# Engineering an antibody Fv against a DUF4376 domain protein

The target was a DUF4376 domain-containing protein from Vibrionales, and the sequence used may represent just one domain of it. The binding site consisted mostly of loops, with smaller contributions from helices and a strand, and it mixed acidic side chains with hydrophobic ones.

Target sequence: MISWPSLVKLDGDDELIYVASEQDFQAECSDMILGDDDHLIDSEGDSYSLKSHSNQLSLAKRADQYSVESVTKLIRNHEFQKAEVCLMKIHFLTIEEAIQSLAFERR

Starting Fv: VH: EVQLVESGGGLVQPGGSLRLSCAASGFDYDTRSFHWVRQAPGKGLEWVASIYVGVGITYYADSVKGRFTISADTSKNTAYLQMNSLRAEDTAVYYCARIPPGSSPRGPPAYWGQGTLVTVSS VL: DIQMTQSPSSLSASVGDRVTITCRASQSIYRSLAWYQQKPGKAPKLLIYSASKLQSGVPSRFSGSRSGTDFTLTISSLQPEDFATYYCQQKFLLPITFGEGTKVEIK

Heavy-chain residues carry the prefix H:, light-chain residues carry L:, and target residues have no prefix. Numbering is sequential along each chain and follows no antibody convention. Every structure and every effect on binding described here came from computation, not from experiment.

In the starting model, H:R106 of CDR-H3 lay against L10 and I33 and paired with D38, while CDR-L3 covered I17 and the stretch from D31 to I33. CDR-L1 met E15, I17 and Q81, and the framework residue L:R66 formed a salt bridge with E15. Each mutant was built from, and compared with, the best design up to that point, called the parent.

## 1. H:R32Y/L:Y30G

H:R32 in CDR-H1 formed a salt bridge with D36, and L:Y30 in CDR-L1 rested against E15 and I17. Given H:R32Y/L:Y30G, the Fv was predicted to bind far worse. The mutant could not be placed reliably on the target, so its contacts were unknown. Losing a charge pair, stripping away a packing side chain or loosening CDR-L1 with glycine could each have contributed.

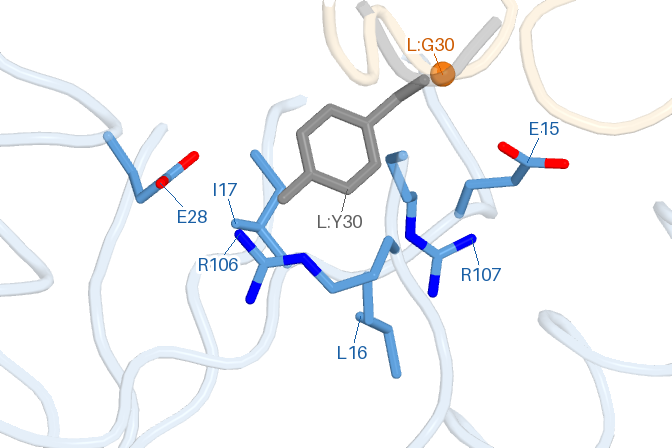
The L:Y30G site near target E15, L16 and I17, with the old side chain in gray, the new residue in orange and target residues in blue. Each close-up shows one of several predicted models, with close polar atoms joined by dashes; only those that persist from model to model count as bonds in the text.

## 2. H:R106S/L:L94K

H:R106 touched L10 and I33, hydrogen-bonded to the I33 backbone and paired with D38. L:L94 in CDR-L3 also touched I33 and shared a backbone hydrogen bond with D31. The H:R106S/L:L94K mutant was dropped, with much weaker predicted binding. No dependable pose emerged. Both mutations altered the surroundings of I33, one shortening a side chain and the other adding a charge, but their effects could not be separated.

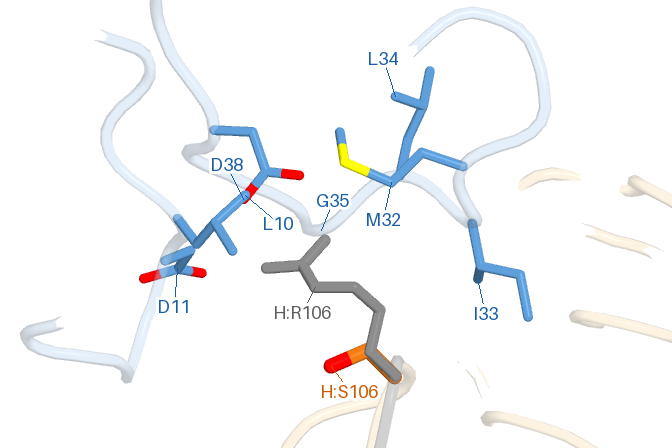
H:R106S, with the mutant laid onto the parent's pose beside target L10, I33 and D38.

## 3. H:P105S

H:P105 in CDR-H3 sat against G35. Serine at this position disfavored binding in the model. It made a hydrogen bond to the backbone of D36, but the G35 contact was gone. Proline restricts backbone motion and can fit closely against glycine, and a new polar contact probably did not make up for those properties.

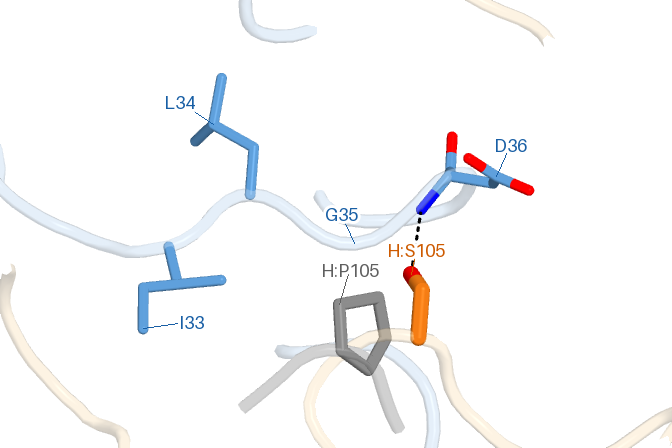
H:P105S beside the target segment from I33 to D36.

## 4. L:L94D/L:I96T

L:L94 leaned on I33 and bonded to the D31 backbone, whereas L:I96, also in CDR-L3, only grazed I33. With L:L94D/L:I96T, the Fv was expected to bind worse. L:D94 kept the backbone bond but lost the packing, and L:T96 remained at the edge of I33. A carboxylate between hydrophobic I33 and acidic D31 was a plausible cause, although neither mutation was tested alone.

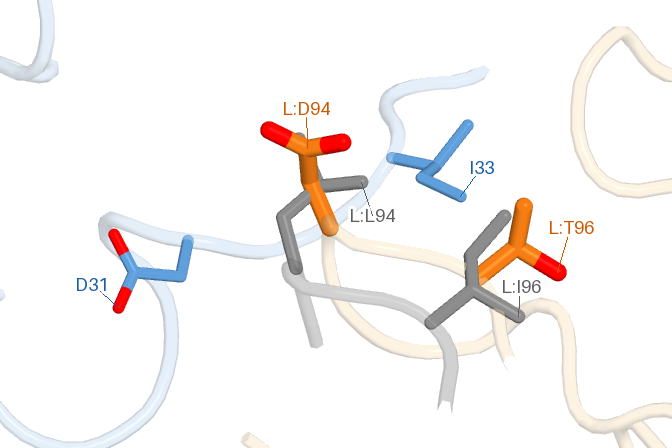
L:L94D/L:I96T with target D31 and I33.

## 5. H:Y52K

H:Y52 in CDR-H2 made only glancing contact with I33. The H:Y52K mutant was rejected because its computed binding was weaker. Its position on the target was uncertain, and the small original contact did little to explain the loss. The aromatic ring may have helped support the neighboring binder loops.

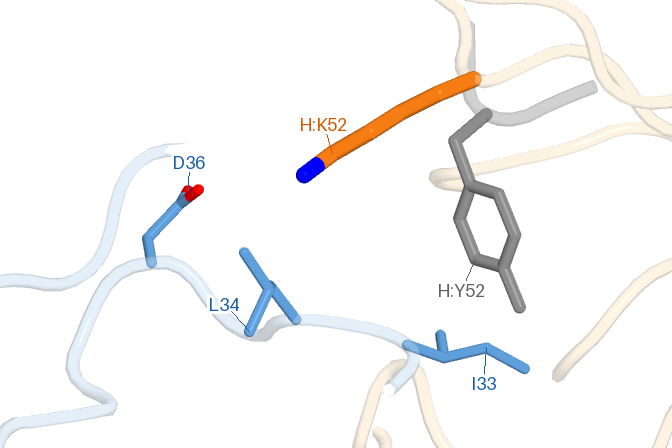
H:Y52K with target I33, L34 and D36.

## 6. H:R106N

This mutation changed only H:R106, the arginine that engaged L10, I33 and D38. Asparagine here strongly disfavored predicted binding, and the model gave no trustworthy pose. Although asparagine can form hydrogen bonds, it is short and neutral. The position probably needed arginine's combination of reach, packing surface and positive charge, a reading also consistent with the serine in mutant 2.

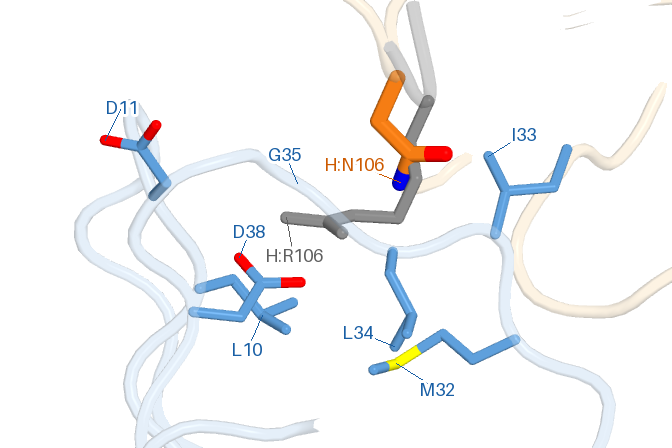
H:R106N, with the mutant superimposed on the parent's pose near target L10, I33 and D38.

## 7. L:F92W/L:L93N

In CDR-L3, L:F92 contacted I17 and M32, and L:L93 contacted D31 and M32. On receiving L:F92W/L:L93N, the Fv was predicted to bind less well. Tryptophan kept the old contacts and reached L10, while asparagine retained only D31.

Elsewhere, H:S104 and H:R106 engaged D13, but the salt bridges from H:R32 to D36 and from L:R66 to E15 disappeared, as did the contact of L:R31 with Q81. The larger ring may have displaced its neighbors, or the reduced cover on M32 may have been costly.

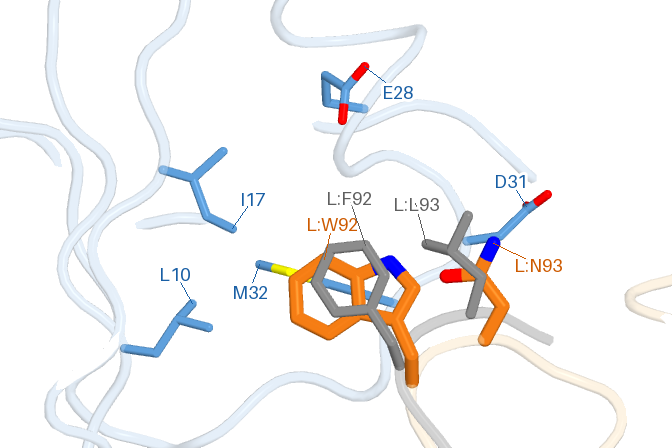
L:F92W/L:L93N among target L10, I17, D31 and M32.

## 8. H:R32Y/H:P105N

In the parent, H:R32 paired with D36 and H:P105 lay on G35. The H:R32Y/H:P105N mutant was discarded for poorer modelled binding. Tyrosine found no lasting partner, and asparagine merely brushed I33, L34 and D36. The result agreed with the preference for proline suggested by mutant 3, though the arginine mutation could also have played a part.

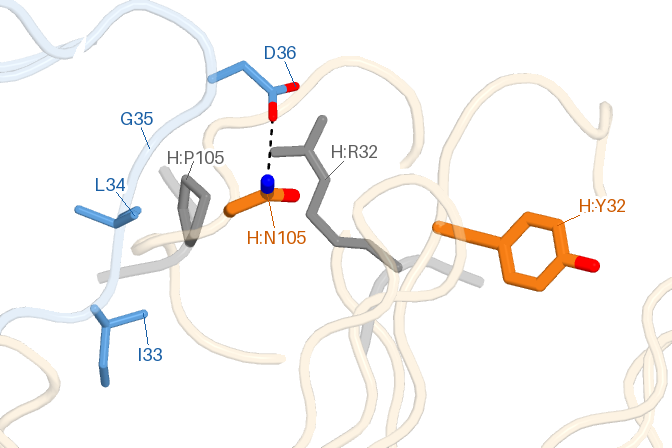
H:R32Y/H:P105N with target I33, L34, G35 and D36.

## 9. L:Y30L

The ring of L:Y30 lay across E15 and I17. Replacing it with leucine favored predicted binding, and this mutant became the parent.

Leucine touched the same residues, so the contacts alone did not explain the gain. A compact aliphatic side chain may simply have fitted better against I17 and the methylene groups of E15. The salt bridge between H:R32 and D36 was lost, which suggested that it was dispensable.

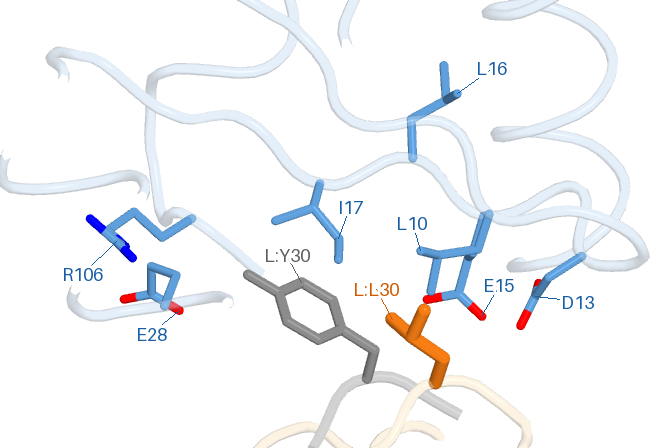
L:Y30L with nearby target residues, including D13, E15 and I17.

## 10. L:F92I/L:L93R

In the new parent, L:F92 touched L10, I17 and M32, and L:L93 touched D31 and M32. Given L:F92I/L:L93R, the Fv was expected to bind better, and both mutations were carried forward with L:Y30L.

L:I92 rested on L10 and formed a backbone-to-backbone hydrogen bond with I33. L:R93 preserved the packing on D31 and M32 while adding salt bridges to E28 and D31 and a hydrogen bond to the E28 backbone. L:I96 also settled against I33 as L:K91 left it. Arginine probably suited this spot because its aliphatic stem could stand in for leucine while its tip reached the acids, and the smaller isoleucine may have let the backbones approach. The gain could be credited only to the pair.

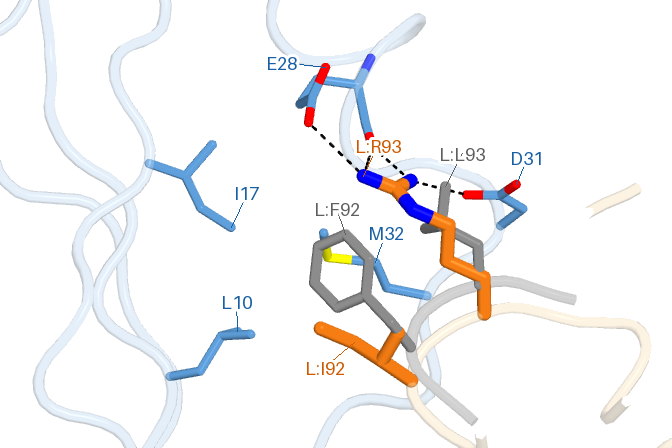
L:F92I/L:L93R with target L10, I17, E28, D31 and M32.

## 11. H:V55S

H:V55 in CDR-H2 had no persistent contact with the target. The H:V55S mutant brought no real gain or loss in predicted binding, and the parent was retained. Serine likewise stayed clear of the target, presumably too far away for its polarity to matter.

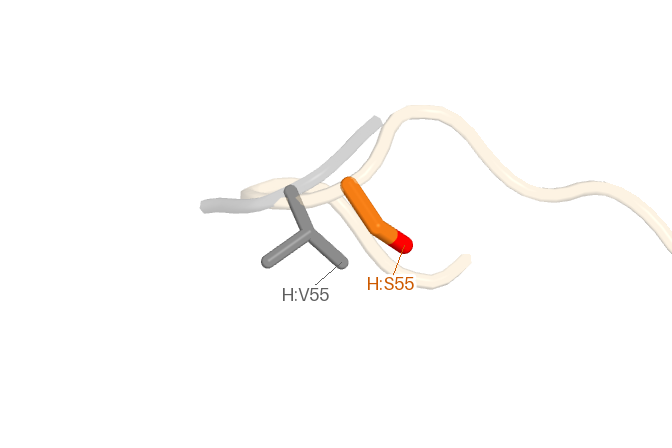
H:V55S, with no target residue near enough to be drawn.

## 12. L:L30R/L:L94F

L:L30 now lay against D13, E15 and I17, while L:L94 still held I33 and the D31 backbone. Together, L:L30R/L:L94F disfavored binding in the model.

L:R30 paired with D13, bonded to the E15 backbone and touched L10, E15 and I17, and H:P105 gained contact with L34. However, L:F94 stayed on I33 without the backbone bond to D31. H:Y52 also lost its packing on I33, L:I92 left L10, and L:R93 released the E28 backbone. The new interactions apparently failed to offset the disturbance around CDR-L3.

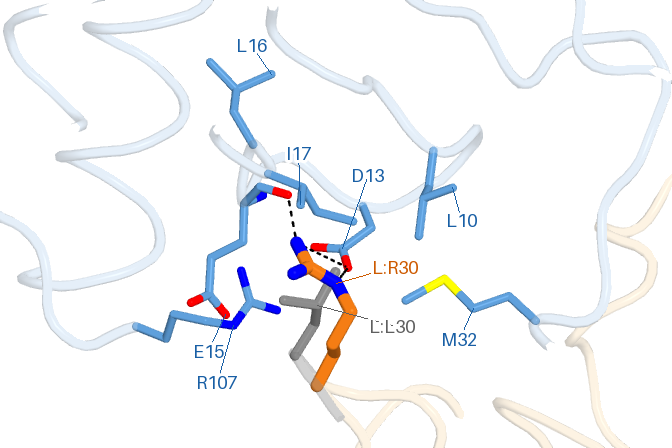
The L:L30R site of the double mutant, with target L10, D13, E15 and I17.

## 13. H:I57N

H:I57 in CDR-H2 did not consistently touch the target. With H:I57N, the Fv was predicted to bind much worse.

Asparagine hydrogen-bonded to the backbones of L34 and S52 and lay against S52, and the whole pose shifted. H:Y59 and L:K91 met I33, and L:L94 packed against D31, but L:L30 lost I17, L:R31 lost Q81 and L:I92 lost L10. The new polar contacts may have drawn the Fv into a poorer orientation. A residue outside the interface was thus not necessarily free to change.

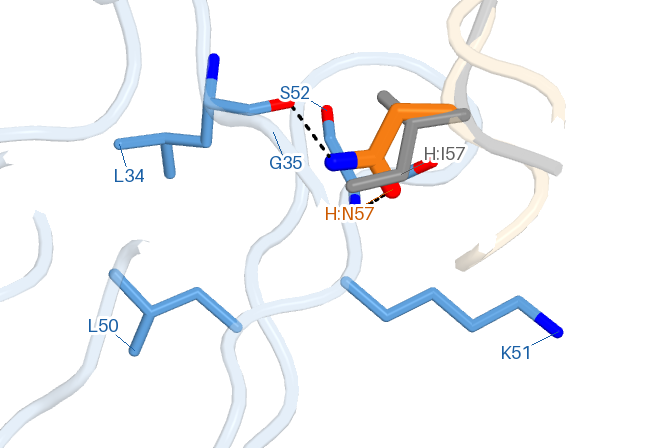
H:I57N, with the parent laid onto the new pose near target L34, G35 and S52.

## 14. L:L30R

Here arginine alone replaced L:L30, the leucine against D13, E15 and I17. The L:L30R mutant was set aside, as its computed binding was weaker. Arginine formed a salt bridge with E15, bonded to the L16 backbone and kept contact with I17, yet L:I92 again lost L10. Despite its complementary charge, the long side chain probably disturbed nearby hydrophobic packing, which could also account for part of the loss in mutant 12.

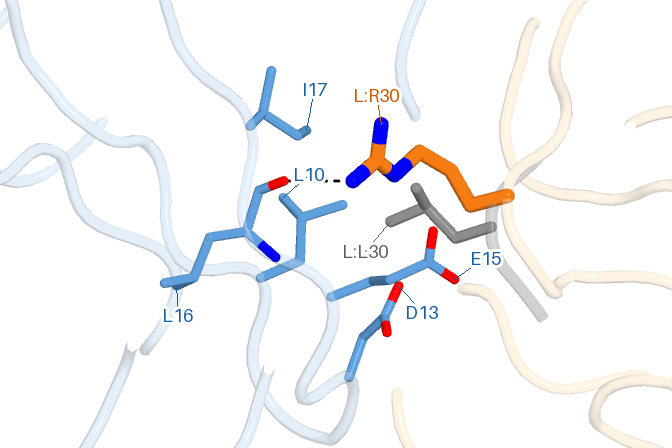
L:L30R alone, with target D13, E15, L16 and I17.

## 15. L:R31K

L:R31 in CDR-L1 rested against Q81. Exchanging it for lysine had an essentially neutral influence on predicted binding, and the mutation was not kept. Lysine lay against D13 instead. A flexible, positively charged side chain seemed acceptable here with either partner.

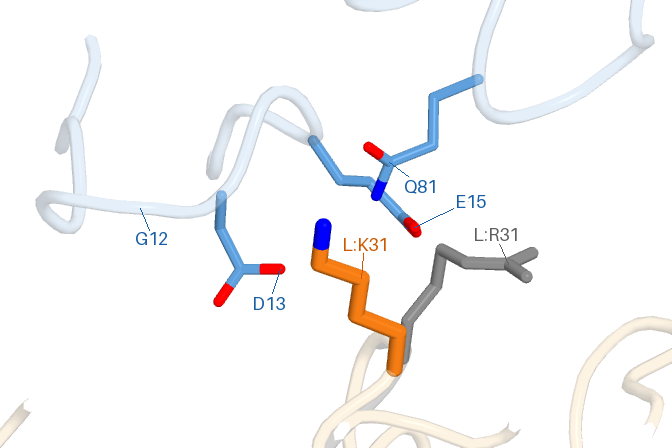
L:R31K with target G12, D13, E15 and Q81.

## 16. L:R31Y

The same arginine, L:R31 beside Q81, was next changed to tyrosine. Given this mutation, the Fv was expected to bind worse. Tyrosine kept the Q81 contact and added a hydrogen bond to its backbone, so direct contacts did not account for the decline. Since lysine had been tolerated, positive charge near D13 and E15 may have mattered more than contact with Q81.

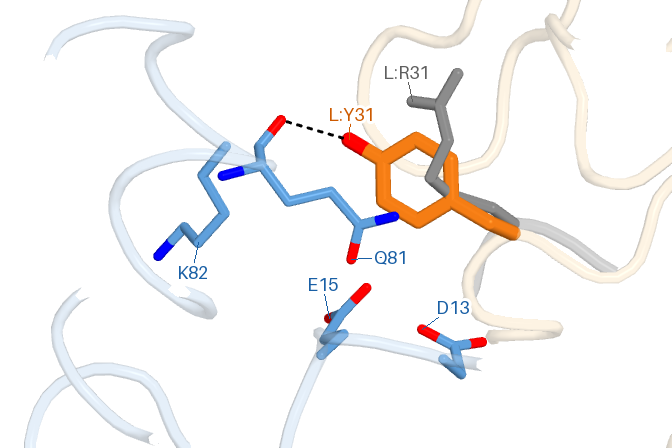
L:R31Y with target D13, E15, Q81 and K82.

## 17. L:I92W

L:I92 touched L10 and shared a backbone hydrogen bond with I33. The L:I92W mutant was dropped after a large fall in predicted binding.

Tryptophan spread over L10, I17 and M32 but lacked the backbone bond. Around it, L:L30 lost I17, L:R93 lost M32 and L:I96 lost I33, although H:Y59 and L:K91 gained I33 and L:R31 gained E15. The bulky ring probably took surface from its neighbors and held the backbones apart. This fitted mutants 7 and 10, in which the larger residue at this position had also belonged to the poorer design.

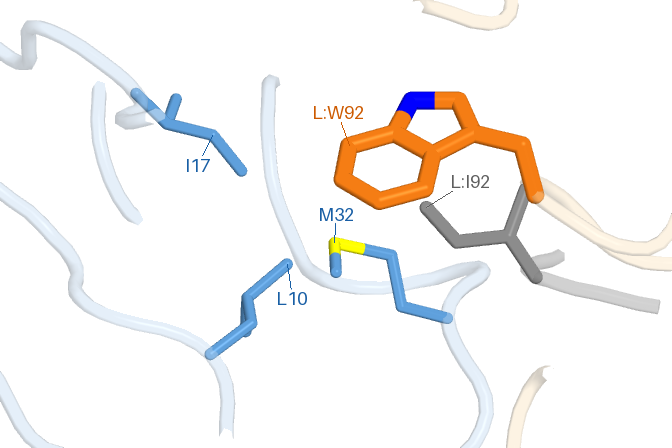
L:I92W with target L10, I17 and M32.

## 18. L:L30D

Aspartate, similar in size to leucine, replaced L:L30 beside D13, E15 and I17. This mutation strongly disfavored modelled binding.

The new carboxylate sat close to that of E15 and made no contact with I17. L:R66 lost its salt bridge to E15, and L:I92 lost both L10 and its backbone bond to I33. New contacts from H:S104 to D13, L:K91 to I33 and L:I92 to M32 did not compensate. Charge repulsion together with lost hydrophobic packing was the likely cause.

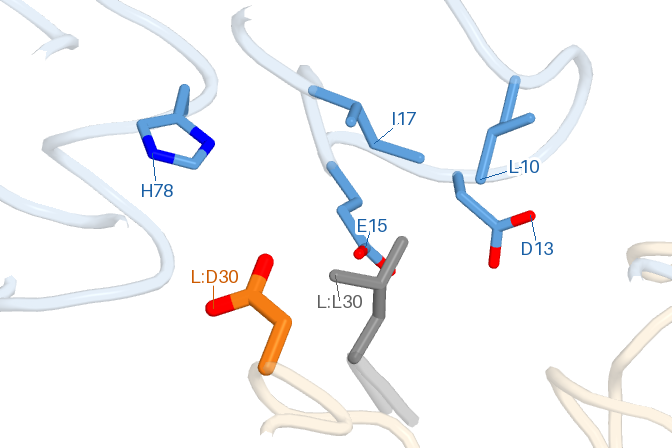
L:L30D with target L10, D13, E15 and I17.

## The final design

The best design was mutant 10, which carried L:Y30L/L:F92I/L:L93R and an unchanged heavy chain. It was predicted to bind far better than the starting Fv, although confidence in its modelled interface was only moderate.

Final Fv: VH: EVQLVESGGGLVQPGGSLRLSCAASGFDYDTRSFHWVRQAPGKGLEWVASIYVGVGITYYADSVKGRFTISADTSKNTAYLQMNSLRAEDTAVYYCARIPPGSSPRGPPAYWGQGTLVTVSS VL: DIQMTQSPSSLSASVGDRVTITCRASQSILRSLAWYQQKPGKAPKLLIYSASKLQSGVPSRFSGSRSGTDFTLTISSLQPEDFATYYCQQKIRLPITFGEGTKVEIK

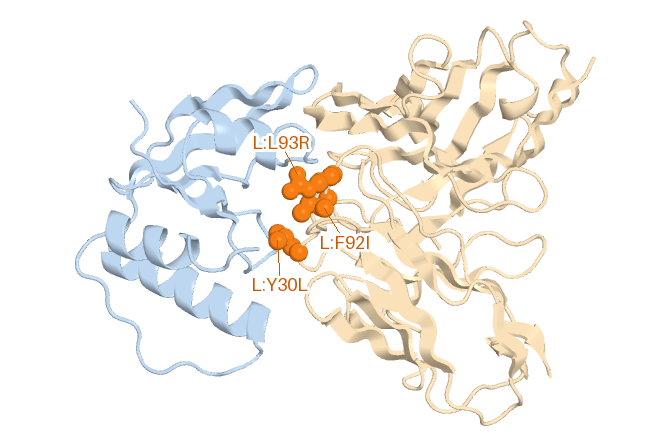
The whole final complex, with the target in pale blue, the binder in pale orange and the side chains that differ from the start as orange spheres.

## What the target wanted from a binder

The predictions favored close packing on L10, I17, M32 and I33, with arginines reaching the surrounding acids. In the heavy chain, they favored the long, positive H:R106 spanning L10, I33 and D38, the rigid H:P105 against G35, and the aromatic H:Y52 beside I33.

In CDR-L3, the preferred combination was a compact hydrophobic L:I92 with L:R93 directed at E28 and D31. Nonpolar L:L94 and L:I96 covered I33, and backbone hydrogen bonds tied the loop to D31 and I33. In CDR-L1, a medium-sized aliphatic residue did best at L:30 and either arginine or lysine served at L:31, while nearby L:R66 paired with E15.

The predictions argued against shortening H:R106, placing tryptophan at L:92, putting either charge at L:30, making L:94 and L:96 polar together, or introducing asparagine at H:57. Added salt bridges and hydrogen bonds were not enough in themselves, and tended to accompany weaker predicted binding when they came at the expense of existing packing.